Student: Which surface does this minibinder cover on its target, a bacterial aspartyl-phosphate phosphatase of the Spo0E family?

The target sequence is MACEKNCGSEIIMIENDEQLTRAQQAIVNLQKILLEARKIHSAEEYRAMSEQILLEIQQREHEIIAYLSKKKTEITVV

The 70-residue starting binder is SEEEVRRAKREVLEAFDELDRRVPRGRVRLRREIRRHARFLRRMAKIYSPELLADLIKVMAGVAKRLAAQ

Structure prediction before any mutation:
Amino acid sequence: MACEKNCGSEIIMIENDEQLTRAQQAIVNLQKILLEARKIHSAEEYRAMSEQILLEIQQREHEIIAYLSKKKTEITVV
Amino acid sequence: SEEEVRRAKREVLEAFDELDRRVPRGRVRLRREIRRHARFLRRMAKIYSPELLADLIKVMAGVAKRLAAQ
């Protein structure tokens, strides 16, 4: 086992709506970078470079979904 | 800030350069991956604003740490 925690990635723990908005903006920024990289790199180079960026986008999407899936029904009666 | 982004970029590129110096010659694929990421970051830095680059730099820092662990 090279690592017992998620090596090589930073997990954004989203605890409030402001942090959610920042995660959304980070995804948009990374997507813009990927769109430009698609234009200026060969298919082989793009595949190599995009992999880690796509993984980061996926991780942030997972954190967003987790935050939005937490209904505060048990904490907030309204 | 622009200055913080510029510093972070330099630190990540220096990390890739240090990895390139330390990785044995026989690890051809690893050395290629290191050089590809450094070149990619340098290229994107010429195209994008500091705001966009900040998020990319963060990803590239994670890549440098992952490659260092290999």
């Amino acid at each position: 086992m090279a690592c017992e925690k998620n090596c090589g990635s930073e997990i954004i723990m989203i605890e409030n709506d402001e942090q959610l908005t920042r995660a959304q903006q980070a995804i948009v920024n990374l997507q813009k970078i990927l769109l430009e990289a698609r234009k200026i790199h060969s298919a082989e180079e793009y595949r190599a470079m995009s992999e880690q960026i796509l993984l980061e986008i996926q991780q942030r999407e997972h954190e967003i979904i987790a935050y939005l899936s937490k209904k505060k029904t048990e904490i907030t009666v309204v | 800030s622009e200055e913080e982004v510029r510093r972070a970029k330099r630190e990540v590129l220096e990390a890739f350069d240090e990895l390139d110096r330390r990785v044995p010659r026989g690890r051809v694929r690893l050395r290629r991956e290191i050089r590809r990421h450094a070149r990619f970051l340098r290229r994107m830095a010429k195209i994008y604003s500091p705001e966009l680059l900040a998020d990319l730099i963060k990803v590239m820092a994670g890549v440098a740490k992952r490659l260092a662990a290999q």

Tutor: It covers a mostly helical face, where the target's nonpolar L30, I33, A37, I40, M49 and I53 lie among polar residues such as N29, E36, H41 and E56. The binder meets it with helix 2, helix 3 and the loop between them. All the structures and binding effects we discuss come from computation rather than measurement.

Student: Is the binder mutant G62->K predicted to retain less affinity than the starting design?

Tutor: No, it is predicted to hold more. The glycine in helix 3 has no stable contact, whereas lysine forms a salt bridge with target E56. That attraction seems to outweigh the like charge of target R60 nearby. This mutant becomes the current lead.

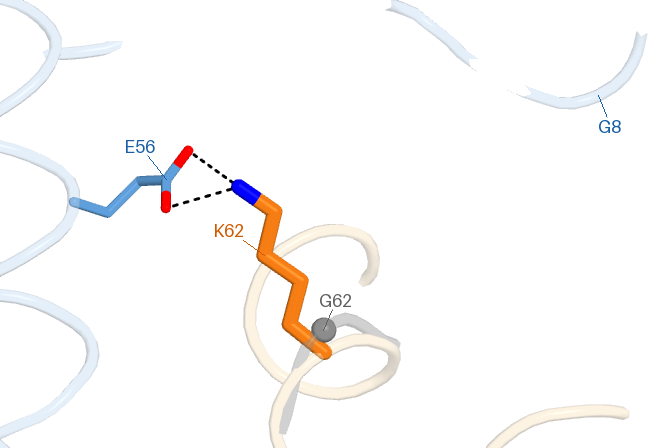
G62->K with target G8 and E56, showing the old residue in gray, the new one in orange and target residues in blue. Dashes in these pictures mark polar contacts in a single prediction; some don't hold up in repeat predictions, and the text doesn't count them.

Student: Relative to the current lead, would R36->Q be expected to raise or lower binding?

Tutor: Neither; predicted binding is about unchanged. In helix 2, glutamine gives up arginine's salt bridge to target E44 but still rests against target M49, so that bridge appears dispensable. The lead keeps R36.

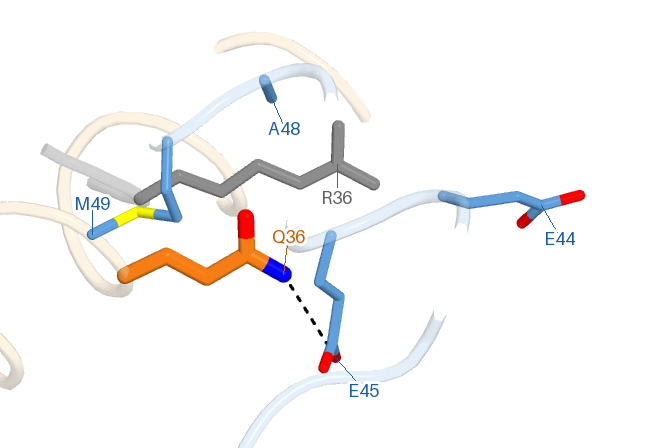
R36->Q with target E44, E45, A48 and M49.

Student: Is the E33->R mutant modelled as a stronger binder?

Tutor: No, roughly equivalent. Neither side chain at this helix 2 position makes lasting contact with the target, which probably explains why reversing the charge matters so little. The mutation is not kept.

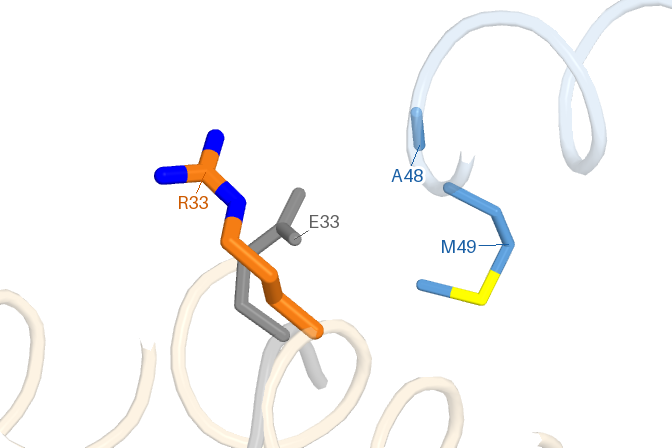
E33->R with target A48 and M49.

Student: Any binding penalty from F40->V?

Tutor: Yes, a large predicted penalty. From helix 2, phenylalanine reaches target I33, A37, H41, M49 and I53. Valine touches only H41 and M49, and binder H37 also loses contact with that methionine. Valine is nonpolar, but presumably too short to fill the ring's space.

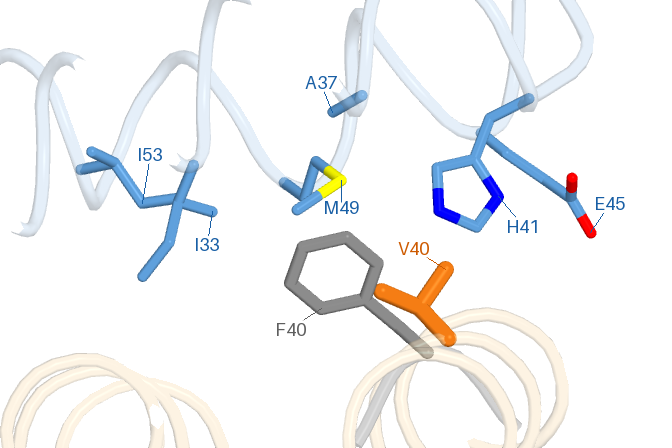
F40->V with target I33, A37, H41, M49 and I53.

Student: Does the F40->H mutant retain less affinity than the current lead?

Tutor: Yes, it is computed to retain less. Histidine hydrogen-bonds to target H41 and stays against M49, but loses the target's I33, A37 and I53. A smaller, more polar ring seems a poor match for those nonpolar side chains, even with a new hydrogen bond.

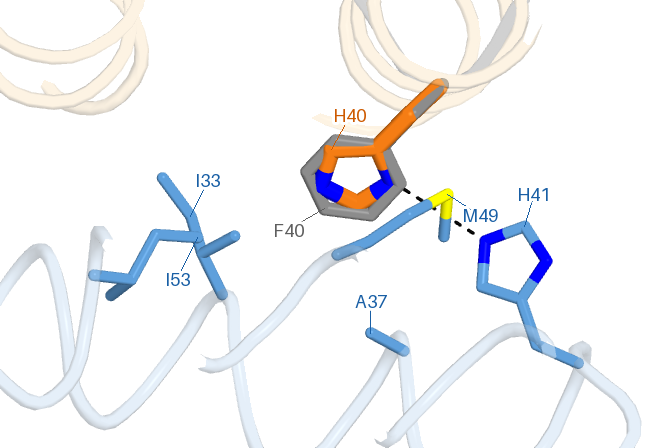
F40->H with target I33, A37, H41, M49 and I53.

Student: Would Y48->R be expected to raise or lower binding?

Tutor: Lower it, the prediction says. This loop tyrosine lies against target I33 and E36 and hydrogen-bonds to the backbone of target K32. Arginine could in principle pair with the glutamate, yet it finds no stable partner. The lead is unchanged.

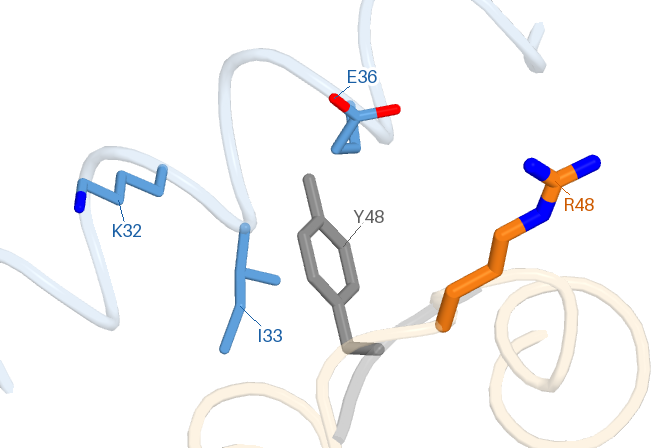
Y48->R with target K32, I33 and E36.

Student: Is the F40->Q mutant a stronger binder than the current lead?

Tutor: No, it is predicted to be weaker. Glutamine keeps the contact with target M49 and hydrogen-bonds to the backbone of target E45, but the ring's other contacts disappear. Again, a polar bond apparently cannot replace broad nonpolar packing.

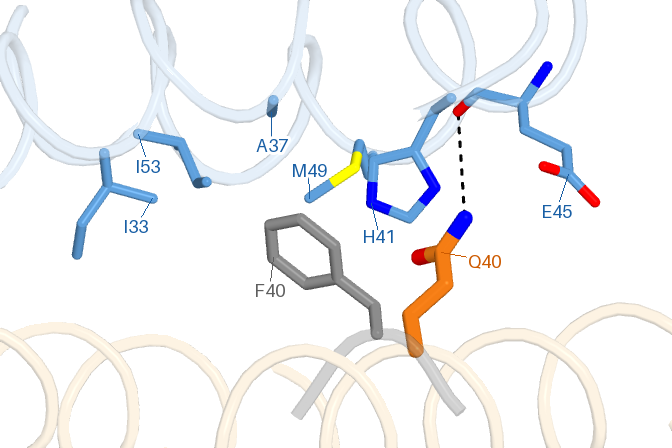
F40->Q with target I33, A37, H41, E45, M49 and I53.

Student: Does H37->L carry a binding penalty?

Tutor: Yes, a large one in the prediction, so histidine stays. Both histidine and leucine sit against target M49 from helix 2, and nothing else is gained or lost. The contacts do not explain this drop.

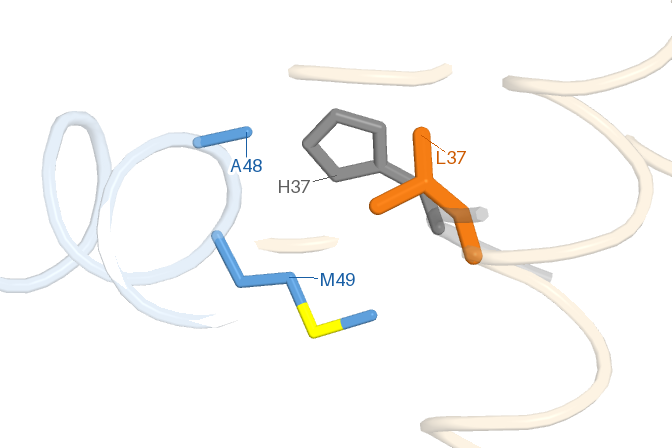
H37->L with target A48 and M49.

Student: Does the D55->T mutant hold less affinity than the current lead?

Tutor: Yes, its predicted affinity is lower. In helix 3, aspartate hydrogen-bonds to target N29 and also touches target A26 and L30. Threonine keeps the bond and trades A26 for target I33. Nearby, binder L56 loses target I53 and binder V59 loses target L30, so the cost may lie in disturbed neighbours. The lead keeps D55.

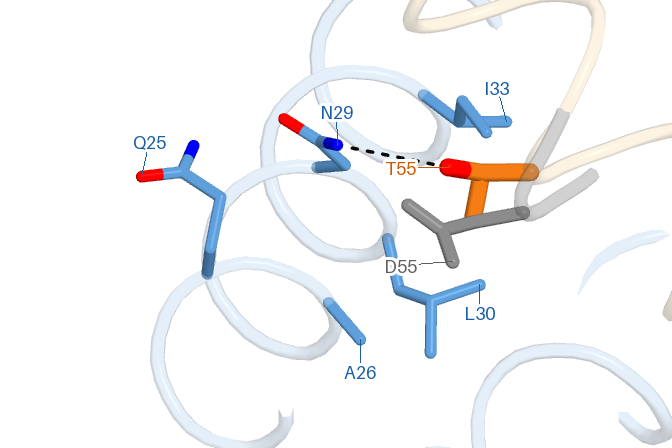
D55->T with target A26, N29, L30 and I33.

Student: Should we expect H37->M to raise or lower binding?

Tutor: Neither; modelled binding stays about level, and the lead stands. Methionine leans on target M49 as histidine does. Since methionine is also nonpolar, loss of polarity alone is unlikely to explain the leucine result.

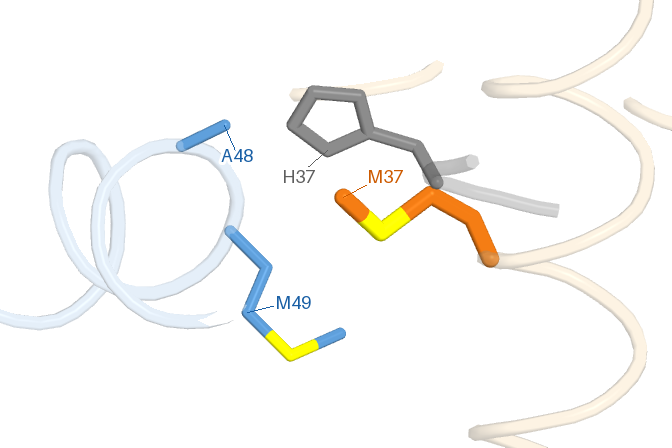
H37->M with target A48 and M49.

Student: Does F40->L make a stronger binder?

Tutor: No, a weaker one by prediction. Of the ring's partners, leucine keeps only target M49. Even a fairly large nonpolar side chain falls short, which suggests that phenylalanine's reach and flat shape matter too.

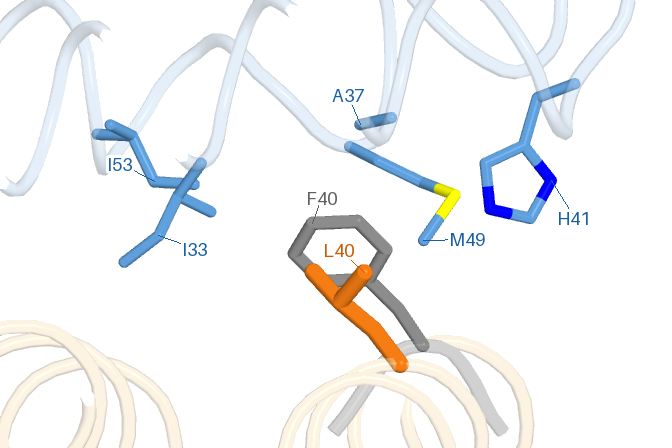
F40->L with target I33, A37, H41, M49 and I53.

Student: Any penalty from H37->S?

Tutor: None is predicted, and no bonus either. Serine only grazes target M49, where histidine packs, while binder M60 now meets that methionine and binder R36 meets target A48. Those contacts may compensate, or bulk may simply be unnecessary here. The lead keeps H37.

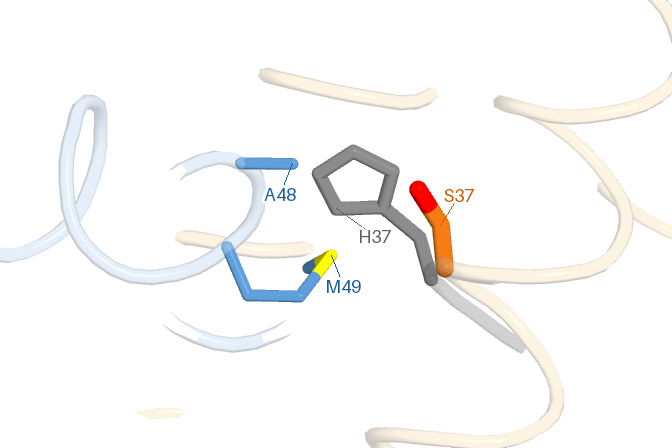
H37->S with target A48 and M49.

Student: Does F40->N leave the binder with less affinity?

Tutor: Yes, less is predicted. Asparagine touches target H41 and M49 but misses the target's I33, A37 and I53. It is probably too small and polar for that patch, and phenylalanine remains in the lead.

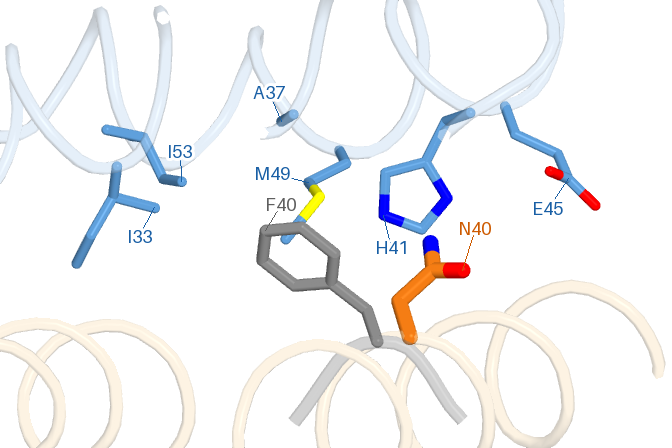
F40->N with target I33, A37, H41, M49 and I53.

Student: Would Y48->K raise or lower binding relative to the current lead?

Tutor: It is expected to lower it, so it is not adopted. Like arginine, lysine loses tyrosine's contacts with target K32, I33 and E36 and settles on nothing else. In both mutants, binder D55 also loses target A26 and L30. A flexible, positive side chain seems ill suited to this loop position.

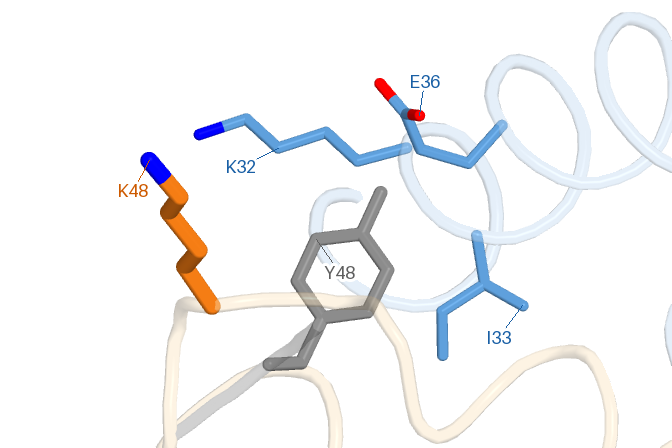
Y48->K with target K32, I33 and E36.

Student: Is the V59->Q mutant a stronger binder?

Tutor: No, it is predicted to be far weaker. Valine in helix 3 nestles among target L30, Q52, I53 and E56. A longer, polar side chain may not fit there, but the mutant cannot be placed reliably on the target, so its contacts are unknown. Valine stays.

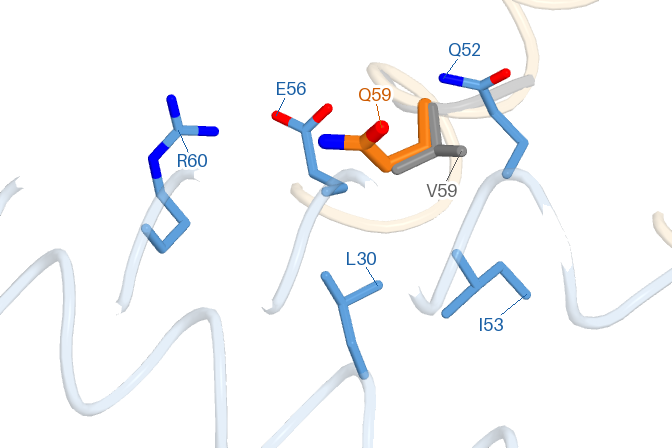
V59->Q laid onto the current lead's pose, with target L30, Q52, I53, E56 and R60.

Student: Is there a binding penalty for K58->L?

Tutor: None; it is a predicted bonus. The lysine in helix 3 sits near target R22, another positive charge. Leucine makes no persistent contact, so the gain plausibly comes from removing repulsion. Other contacts also move: binder F40 trades target I53 for target I40, and binder Y48 slips off target I33. The current lead now carries L58 along with K62.

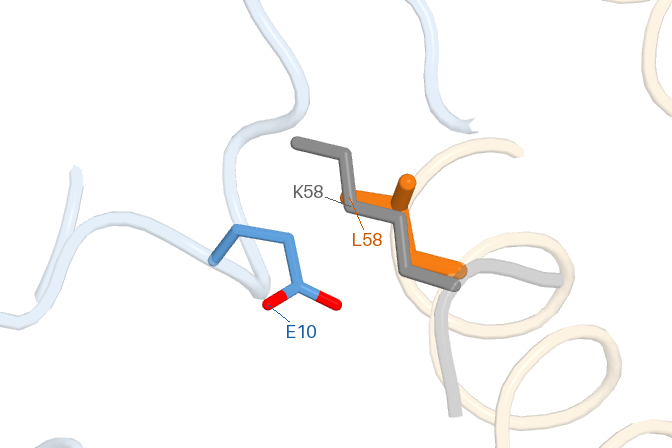
K58->L with target E10.

Student: Does the Y48->L mutant retain less affinity than this lead?

Tutor: No, it is computed to hold more. In this lead, tyrosine only brushes target K32 and E36, whereas leucine packs against target I33 and E36. A compact nonpolar side chain may suit the isoleucine better.

The whole pose shifts as well. Binder R39 gains a salt bridge to target E45, binder R43 hydrogen-bonds to the backbone of target I40, and binder F40 regains target I53 while leaving the target's I33 and I40. The benefit may therefore extend beyond leucine's own contacts. This mutant becomes the current lead.

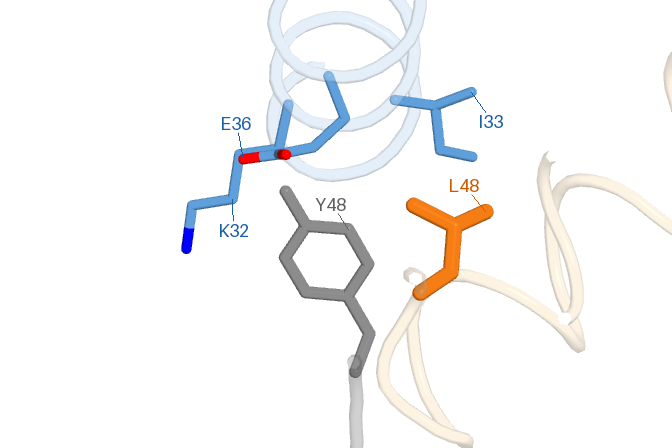
Y48->L with target K32, I33 and E36.

Student: Would I47->V be expected to raise or lower binding?

Tutor: Neither; the prediction is about the same. Isoleucine in helix 2 rests on target E36 and I40, which the shorter valine scarcely reaches. Binder M44 gains contact with target I33, while binder R39 loses its bridge to target E45. These changes may be minor or may offset one another, and the lead keeps I47.

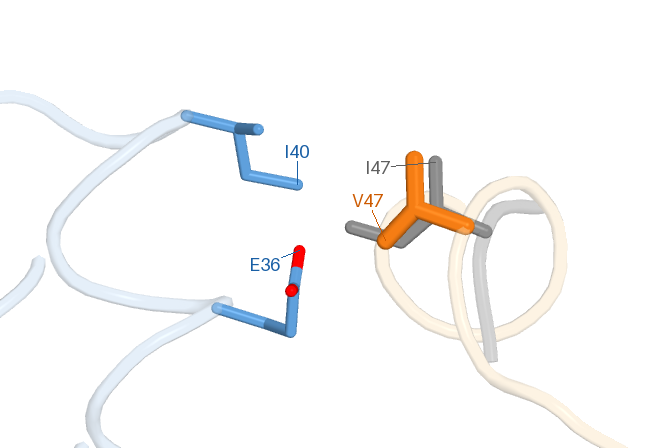
I47->V with target E36 and I40.

Student: Which design comes out best overall?

Tutor: The one combining G62->K, K58->L and Y48->L. It is predicted to bind far better than the start, and its interface is modelled with confidence.

Its sequence is SEEEVRRAKREVLEAFDELDRRVPRGRVRLRREIRRHARFLRRMAKILSPELLADLILVMAKVAKRLAAQ

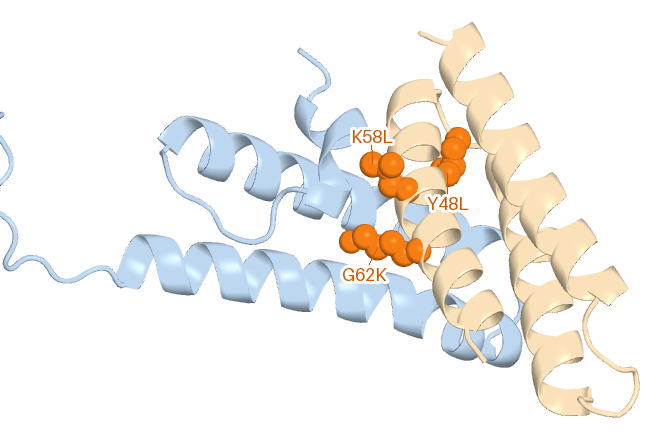
The whole final complex, with the target in pale blue, the binder in pale orange and side chains that differ from the start as orange spheres.

Student: What does this target want from a binder, then?

Tutor: The predictions favor well-fitted nonpolar side chains at the heart of the interface. That means phenylalanine at binder position 40, against target A37, H41, M49 and I53; leucine at binder position 48, against target I33 and E36; and valine at binder position 59, beside target E56. Around these, they favor binder D55 bonded to target N29, binder K62 paired with target E56, and neutral leucine over lysine at binder position 58.

Binder positions 33, 36 and 47 tolerate the substitutions tried, and position 37 accepts methionine or serine but not leucine. The predictions argue against smaller or more polar replacements for the binder's F40, a positive charge at 48, threonine at 55 and glutamine at 59.